# Minibinder substitutions against an Allisonella BadM/Rrf2 regulator

The target is a BadM/Rrf2-family transcriptional regulator from Allisonella.

Target sequence: MLITRETDYAIRLIRALFEAKSNRLTIKEICDSQCIPQNFVYKIAKKLSRKDIIAIKRGVSGGCVLIKDPHDFSLYDVMAAIDAVRPVSACTVPGFSCPYREKNCNFCNVHNHLEVMESHLQDTLSNFSIYDLLVTPAKQ

Starting binder: GPEFDDDEFFARLKNAIQKSDSPEEAEKKFKEFEKEYGDSVKSFLGDDDDNYDLLYWMYRDFKAEQ

Co-folded model of the target and the binder:
């Protein structure tokens, strides 16, 4: 699945914080409002925090807040932050040692096409800003 | 290796934190947990040591369920 459950939950987490503006939300408030299972939310929140997309603050007046401007990052950036980006093929993974390519002067027409396809997918995912994803109506 | 199921890891972590009587005790139990399940912790939370703010909320949330 290109858009995993983890990616969907990450988008929901960001949506809750976007709708809260500068108000802080507890992780429980986020889970309850967005229907995110508890066993996913802490892992996702940690990964988003490591990439400075959200901030988490301990204490009774703490919580989570969105700190990255939704215009400035994309669906691809969210997927990368939670380790959800997957290669199109084993042969498009950097450092993959392909016996066929080694035997054929480092050439494979299928590999070359798969790299182009992977680039187009990454460009597509990178063109969806989080603002567009959350706010801009989809065209018919 | 890292064959540990995320759902099983979460259940074990939640149980350990729920037995704590303070956020400080929860942090101590988490550090013991890291020694035993280091690869699984890195898979779940990453490889840095800056987890205290998140552990505070885990503690608050898990204790409130009891």
């Amino acid at each position: 699945m290109l858009i995993t459950r983890e990616t969907d939950y990450a988008i929901r987490l960001i949506r809750a914080l976007f709708e809260a503006k500068s108000n802080r939300l507890t992780i429980k408030e986020i889970c309850d409002s967005q229907c995110i299972p508890q066993n996913f939310v802490y892992k996702i929140a940690k990964k988003l925090s490591r990439k400075d997309i959200i901030a988490i603050k301990r204490g009774v007046s703490g919580g989570c807040v969105l700190i990255k401007d939704p215009h400035d990052f994309s669906l691809y950036d969210v997927m990368a932050a939670i380790d959800a980006v997957r290669p199109v093929s084993a042969c498009t993974v950097p450092g993959f040692s392909c016996p066929y390519r080694e035997k054929n002067c480092n050439f494979c027409n299928v590999h070359n096409h798969l790299e182009v396809m992977e680039s187009h997918l990454q460009d597509t995912l990178s063109n969806f800003s989080i603002y567009d994803l959350l706010v801009t109506p989809a065209k018919q | 290796g890292p064959e540990f199921d995320d759902d099983e890891f979460f259940a074990r972590l939640k149980n350990a934190i729920q037995k704590s009587d303070s956020p400080e005790e929860a942090e101590k139990k988490f550090k013991e947990f890291e020694k035993e399940y280091g690869d699984s912790v890195k898979s779940f939370l990453g490889d840095d040591d800056d987890n205290y703010d998140l552990l505070y909320w885990m503690y608050r949330d898990f204790k409130a369920e009891q």

All structures and binding changes described here are a computational model's predictions, not experimental observations.

## Glu25→Asp

Binder Glu25, in helix 2, makes no lasting contact with the target. With aspartate there, the mutant is predicted to bind more tightly than the starting binder and becomes the best design so far. The shorter side chain keeps the negative charge and also stays clear of the target, so the contacts do not explain the gain.

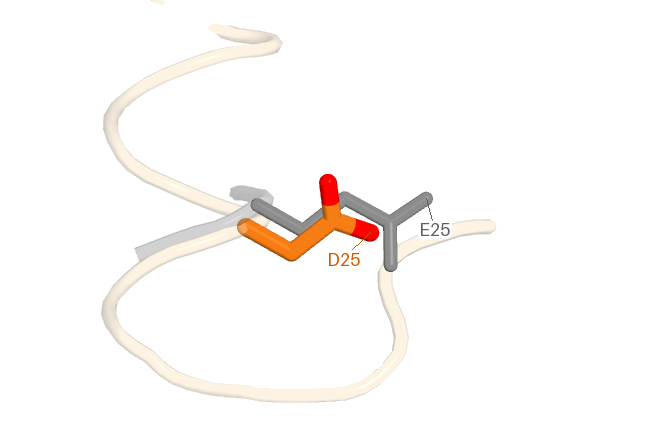
Glu25→Asp, with the old side chain gray and the new one orange; target residues, blue in the close-ups, are too distant to appear here. These views use one predicted model apiece and draw its polar contacts as dashes; some don't hold up in repeat predictions, and the text doesn't count them.

## Asp48→Ile

In the loop before helix 4, binder Asp48 forms a salt bridge with target Lys46. The isoleucine mutant is predicted to bind much more weakly and is dropped. It has no reliable bound structure, but a hydrophobic side chain is probably a poor partner for this positively charged patch.

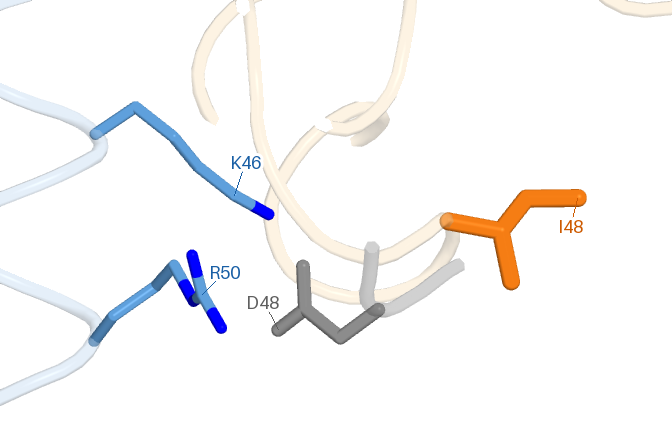
Asp48→Ile laid onto the earlier design's pose, with target Lys46 and Arg50.

## Leu54→Ala

Binder Leu54, in helix 4, rests against target Tyr42. Cutting it back to alanine gives much weaker predicted binding, so leucine stays. The model cannot place this mutant with confidence. A lone methyl group likely leaves a gap beside the tyrosine ring.

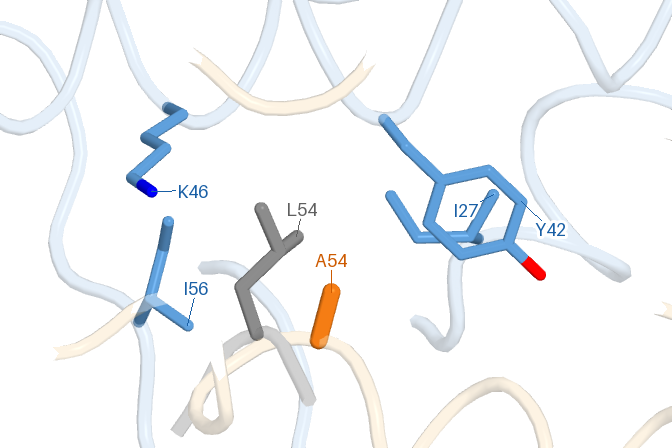
Leu54→Ala with target Ile27, Tyr42, Lys46 and Ile56.

## Asp6→Glu

Asp6, in the binder's first helix, pairs with target Lys43. The mutant is predicted to bind about as tightly as the best design so far and is not adopted. Glu6 lies along Lys43 and forms a salt bridge with target Lys47, but also approaches the like-charged target Asp83. Binder Asp7 switches from target Asn39 to Lys43, and other helix 1 contacts shift. The gains and losses appear to cancel.

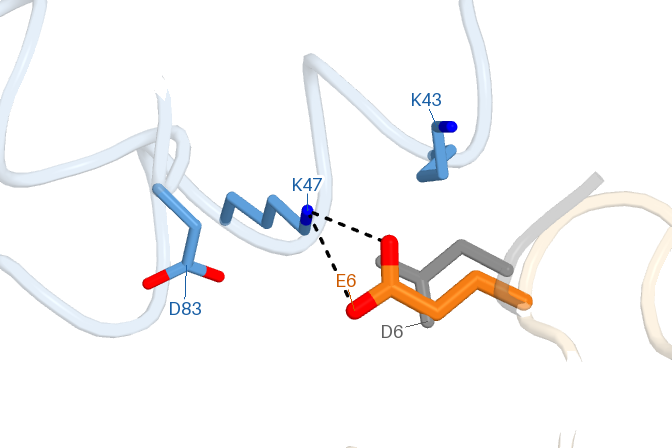
Asp6→Glu with target Lys43, Lys47 and Asp83, the old binder laid onto the new pose.

## Phe62→Tyr

Binder Phe62, in helix 4, lies against target Gln38 and Tyr42. Adding a hydroxyl leaves predicted binding essentially unchanged, and phenylalanine is retained. Tyr62 keeps the Tyr42 contact and hydrogen-bonds to target Asn39, while binder Asp7 and Phe10 lose touch with that asparagine. The new bond may simply replace what is lost.

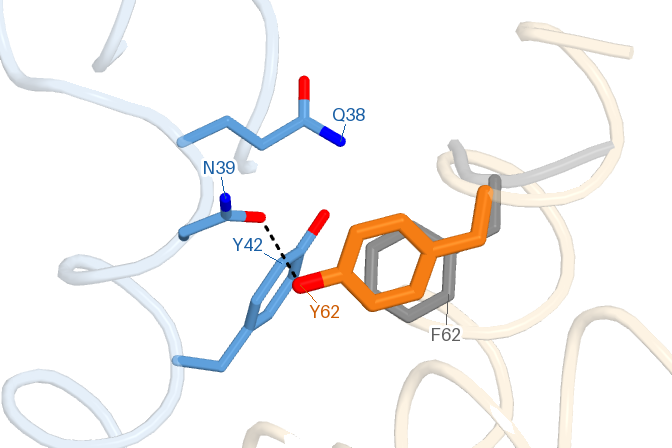
Phe62→Tyr with target Gln38, Asn39 and Tyr42.

## Ala16→Phe

Ala16, in binder helix 1, has no persistent target contact. The phenylalanine mutant is predicted to bind more tightly and is carried forward together with Asp25. The ring makes no steady contact either, but binder Glu24 gains a salt bridge to target Arg58. The larger residue may act indirectly, by adjusting how the binder's helices sit together.

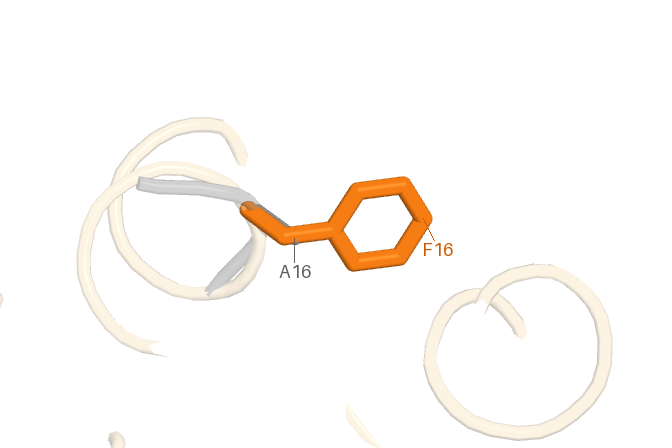
Ala16→Phe, with no target residue near enough to draw.

## Pro23→Trp

Binder Pro23, in helix 2, only grazes target Arg58. With tryptophan in its place, the binder is predicted to bind far more weakly, and the substitution is rejected. Trp23 also just brushes Arg58. Binder Glu24 and Tyr52 lose contacts with that arginine, although Asp53 gains a salt bridge to it. The bulky ring may disturb its neighbors without offering Arg58 a useful partner.

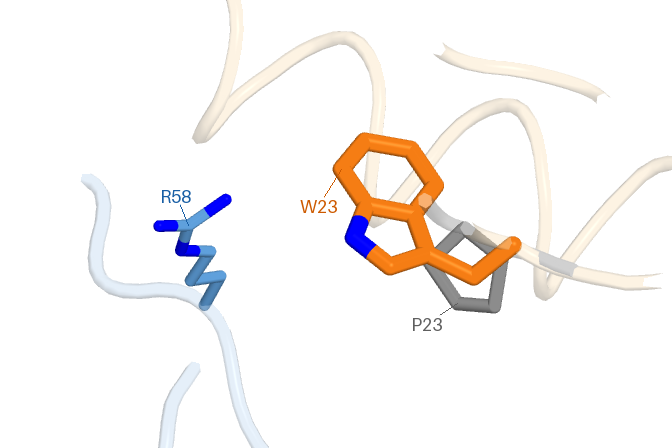
Pro23→Trp beside target Arg58.

## Pro23→Glu

The same proline, at the fringe of target Arg58, now becomes glutamate. Tighter binding is predicted, making this mutant the best design so far. Glu23 forms a salt bridge with Arg58, and binder Glu24 gives up its own. Position 23 seems to be the better place from which to present a negative charge to this arginine.

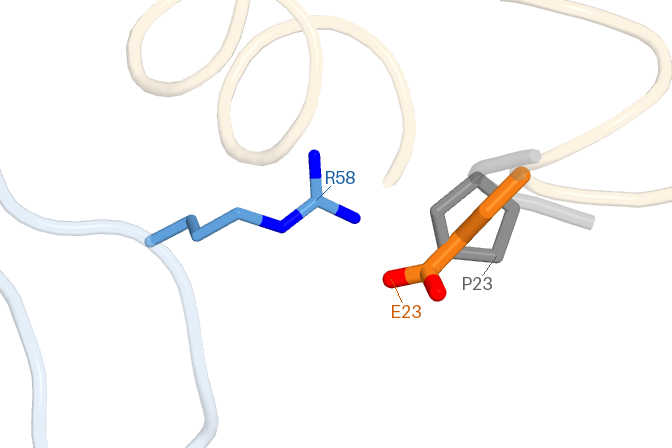
Pro23→Glu beside target Arg58.

## Tyr52→Ile

In helix 4, binder Tyr52 leans on target Arg58 and hydrogen-bonds to it through its own backbone. The isoleucine mutant is expected to bind much more weakly and is discarded. No dependable complex emerges for it. A flat aromatic ring suits arginine's planar, charged tip, and a short, branched side chain probably cannot stand in.

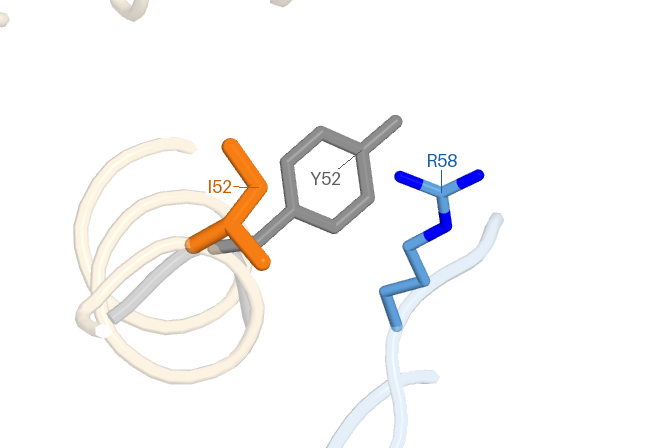
Tyr52→Ile beside target Arg58.

## Asp6→Ser

In the best design so far, Asp6 lies against target Lys43 and forms a salt bridge with it. The serine mutant is predicted to bind more weakly, so aspartate remains. Ser6 hardly reaches the lysine. Since glutamate is tolerated here, negative charge seems to matter more than exact length.

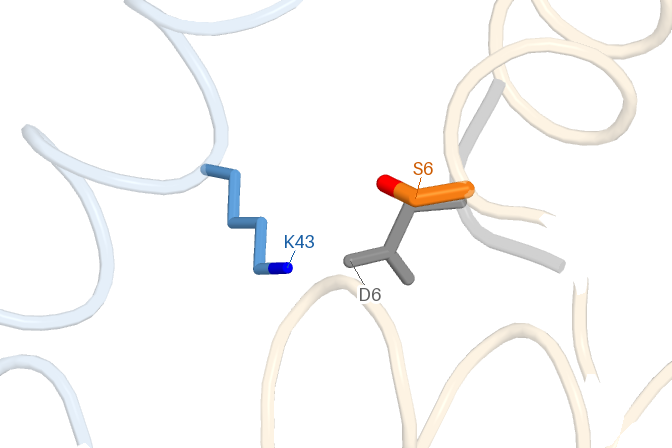
Asp6→Ser beside target Lys43.

## Asp48→Ser

Binder Asp48 now forms salt bridges with target Lys46 and Arg50 and also rests against the arginine. Predicted binding is far weaker with serine, which is not kept. Ser48 hydrogen-bonds to Lys46 but no longer engages Arg50, and binder Tyr52 loses its backbone bond to target Arg58. Polar serine and hydrophobic isoleucine both fare badly, suggesting that this position needs the charge.

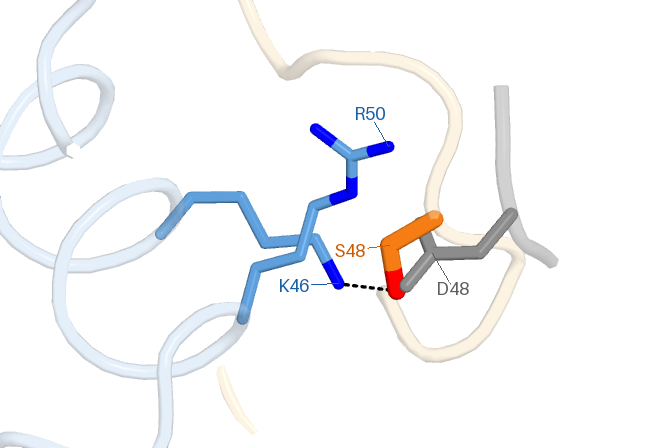
Asp48→Ser with target Lys46 and Arg50.

## Asp61→Glu

Binder Asp61, in helix 4, touches target Tyr42 and hydrogen-bonds to it. Lengthening it to glutamate yields a mutant predicted to bind much more weakly, and the best design so far stands. Glu61 keeps the Tyr42 bond and reaches target Ile27 and Lys28, hydrogen-bonding to their backbone. However, binder Trp57 loses Ile27 and Tyr52 loses Arg58. The extra reach may push helix 4 out of position, costing more than the new bonds provide.

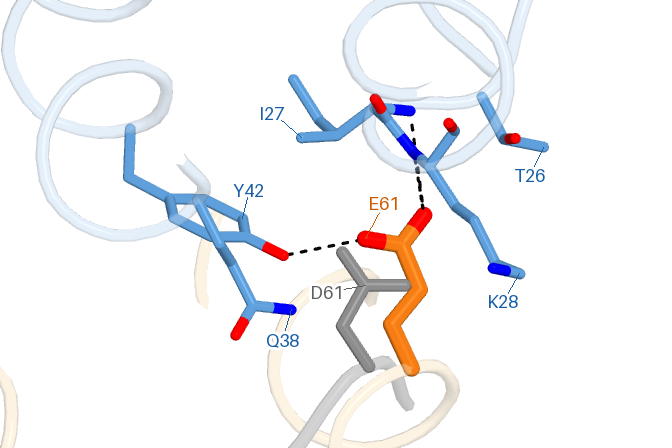
Asp61→Glu with target Thr26, Ile27, Lys28, Gln38 and Tyr42.

## Leu54→Ile

Binder Leu54 now sits against both Tyr42 and Lys46 of the target. The isoleucine mutant is predicted to bind about equally well and is not taken forward. Ile54 keeps the Tyr42 contact but not the one with Lys46, which gains a hydrogen bond from the backbone of binder Asp50. Set beside the alanine result, this suggests that hydrophobic bulk matters more than branching.

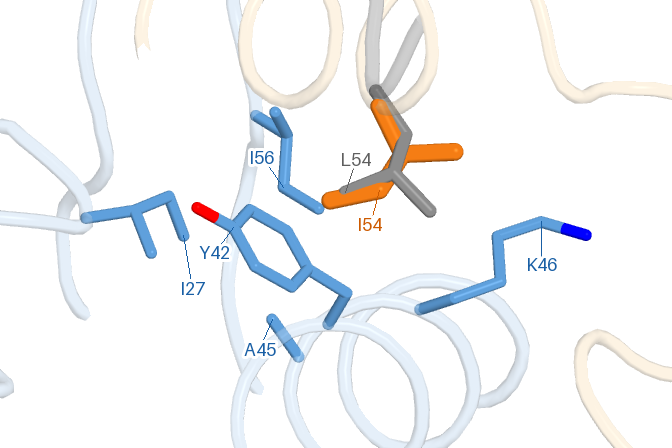
Leu54→Ile with target Ile27, Tyr42, Ala45, Lys46 and Ile56.

## Phe44→Leu

Phe44, in binder helix 3, lies against target Lys43. Leucine here is predicted to weaken binding greatly and is rejected. It still touches Lys43, but binder Asp47 and Asp48 lose contacts with target Arg50, and Tyr52 loses its backbone bond to Arg58. The phenyl ring may help position the acidic loop that follows it.

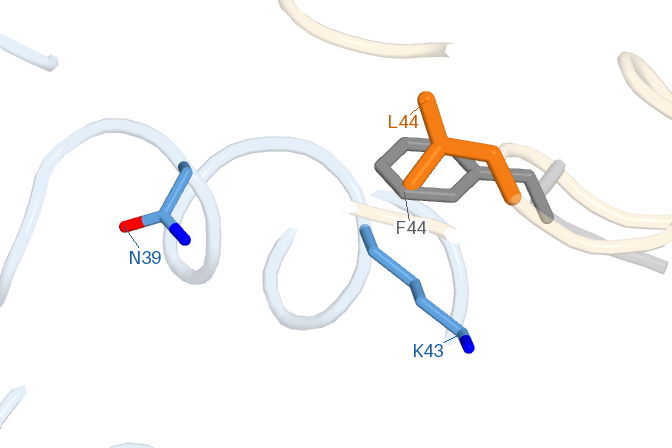
Phe44→Leu with target Asn39 and Lys43.

## Phe44→Tyr

This substitution adds a hydroxyl to the binder ring that contacts target Lys43. The mutant is predicted to bind far more weakly, so Phe44 stays. Tyr44 leaves Lys43 and only skims target Lys46 and Arg50, while binder Tyr52 and Tyr56 lose hydrogen bonds to the target's Arg58–Val60 loop. Aromatic character alone is apparently not enough, and the site seems to need phenylalanine's particular shape.

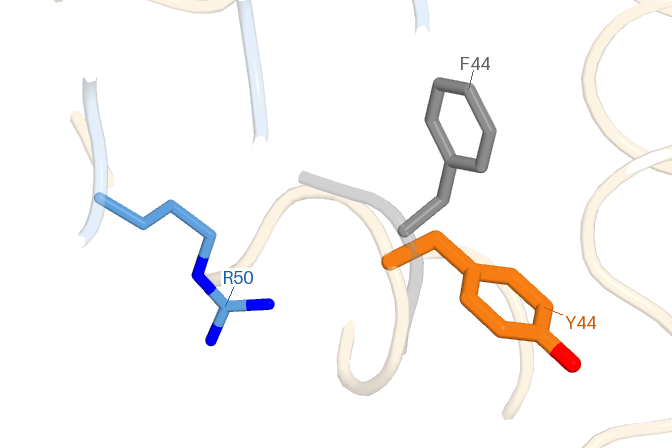
Phe44→Tyr with target Arg50, the old binder laid onto the new pose.

## Gly46→Glu

Binder Gly46, in the loop after helix 3, makes only glancing contact with target Arg50. The glutamate mutant is predicted to bind much more weakly and is set aside. Its bound structure is too uncertain to interpret. Although an acid would complement Arg50, the loop may depend on backbone angles that only glycine adopts easily.

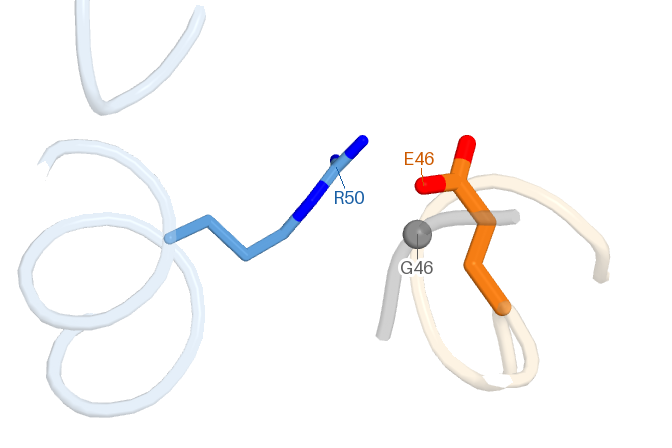
Gly46→Glu laid onto the earlier design's pose, with target Arg50.

## Met58→Trp

Binder Met58, in helix 4, nestles against target Tyr42. Much weaker binding is predicted with tryptophan, and methionine is kept. The model settles on no trustworthy complex. A large, rigid ring probably cannot fit where flexible methionine does, among the other binder residues surrounding Tyr42.

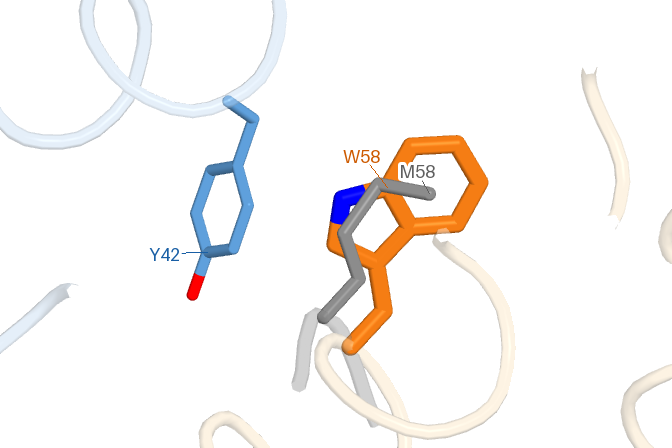
Met58→Trp beside target Tyr42.

## Final design

The best design overall carries Ala16→Phe + Pro23→Glu + Glu25→Asp. It is predicted to bind much more tightly than the starting binder, with a confidently modelled interface.

Final binder: GPEFDDDEFFARLKNFIQKSDSEEDAEKKFKEFEKEYGDSVKSFLGDDDDNYDLLYWMYRDFKAEQ

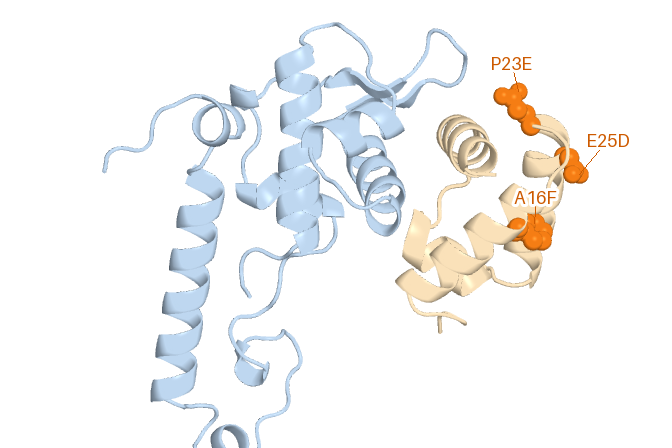
The final complex, with the target pale blue, the binder pale orange and the side chains that differ from the start as orange spheres.

## What the predictions favor

Around target Tyr42, the predictions favor a close fit: leucine or isoleucine at binder position 54, methionine at 58, aspartate at 61, and phenylalanine or tyrosine at 62.

The target's basic helix favors acidic partners, with aspartate or glutamate at binder position 6 near Lys43 and aspartate at 48 for Lys46 and Arg50. Binder Phe44 and Gly46 are best left in place.

Target Arg58 is best served by binder Tyr52 and a glutamate at 23. Binder Asp53, Tyr56 and Trp57 also hold this region, and Phe10 lies against target Gln38, Asn39 and Tyr42, but these positions are untested. Away from the interface, binder Phe16 and Asp25 improve predicted binding for less certain reasons.

The changes to avoid are removing the charge at binder position 6 or 48, shrinking 54, replacing the ring at 52 with isoleucine, lengthening 61, and placing tryptophan at 23 or 58. Even conservative substitutions at 44 and 61 are predicted to be costly, apparently because they disturb contacts elsewhere.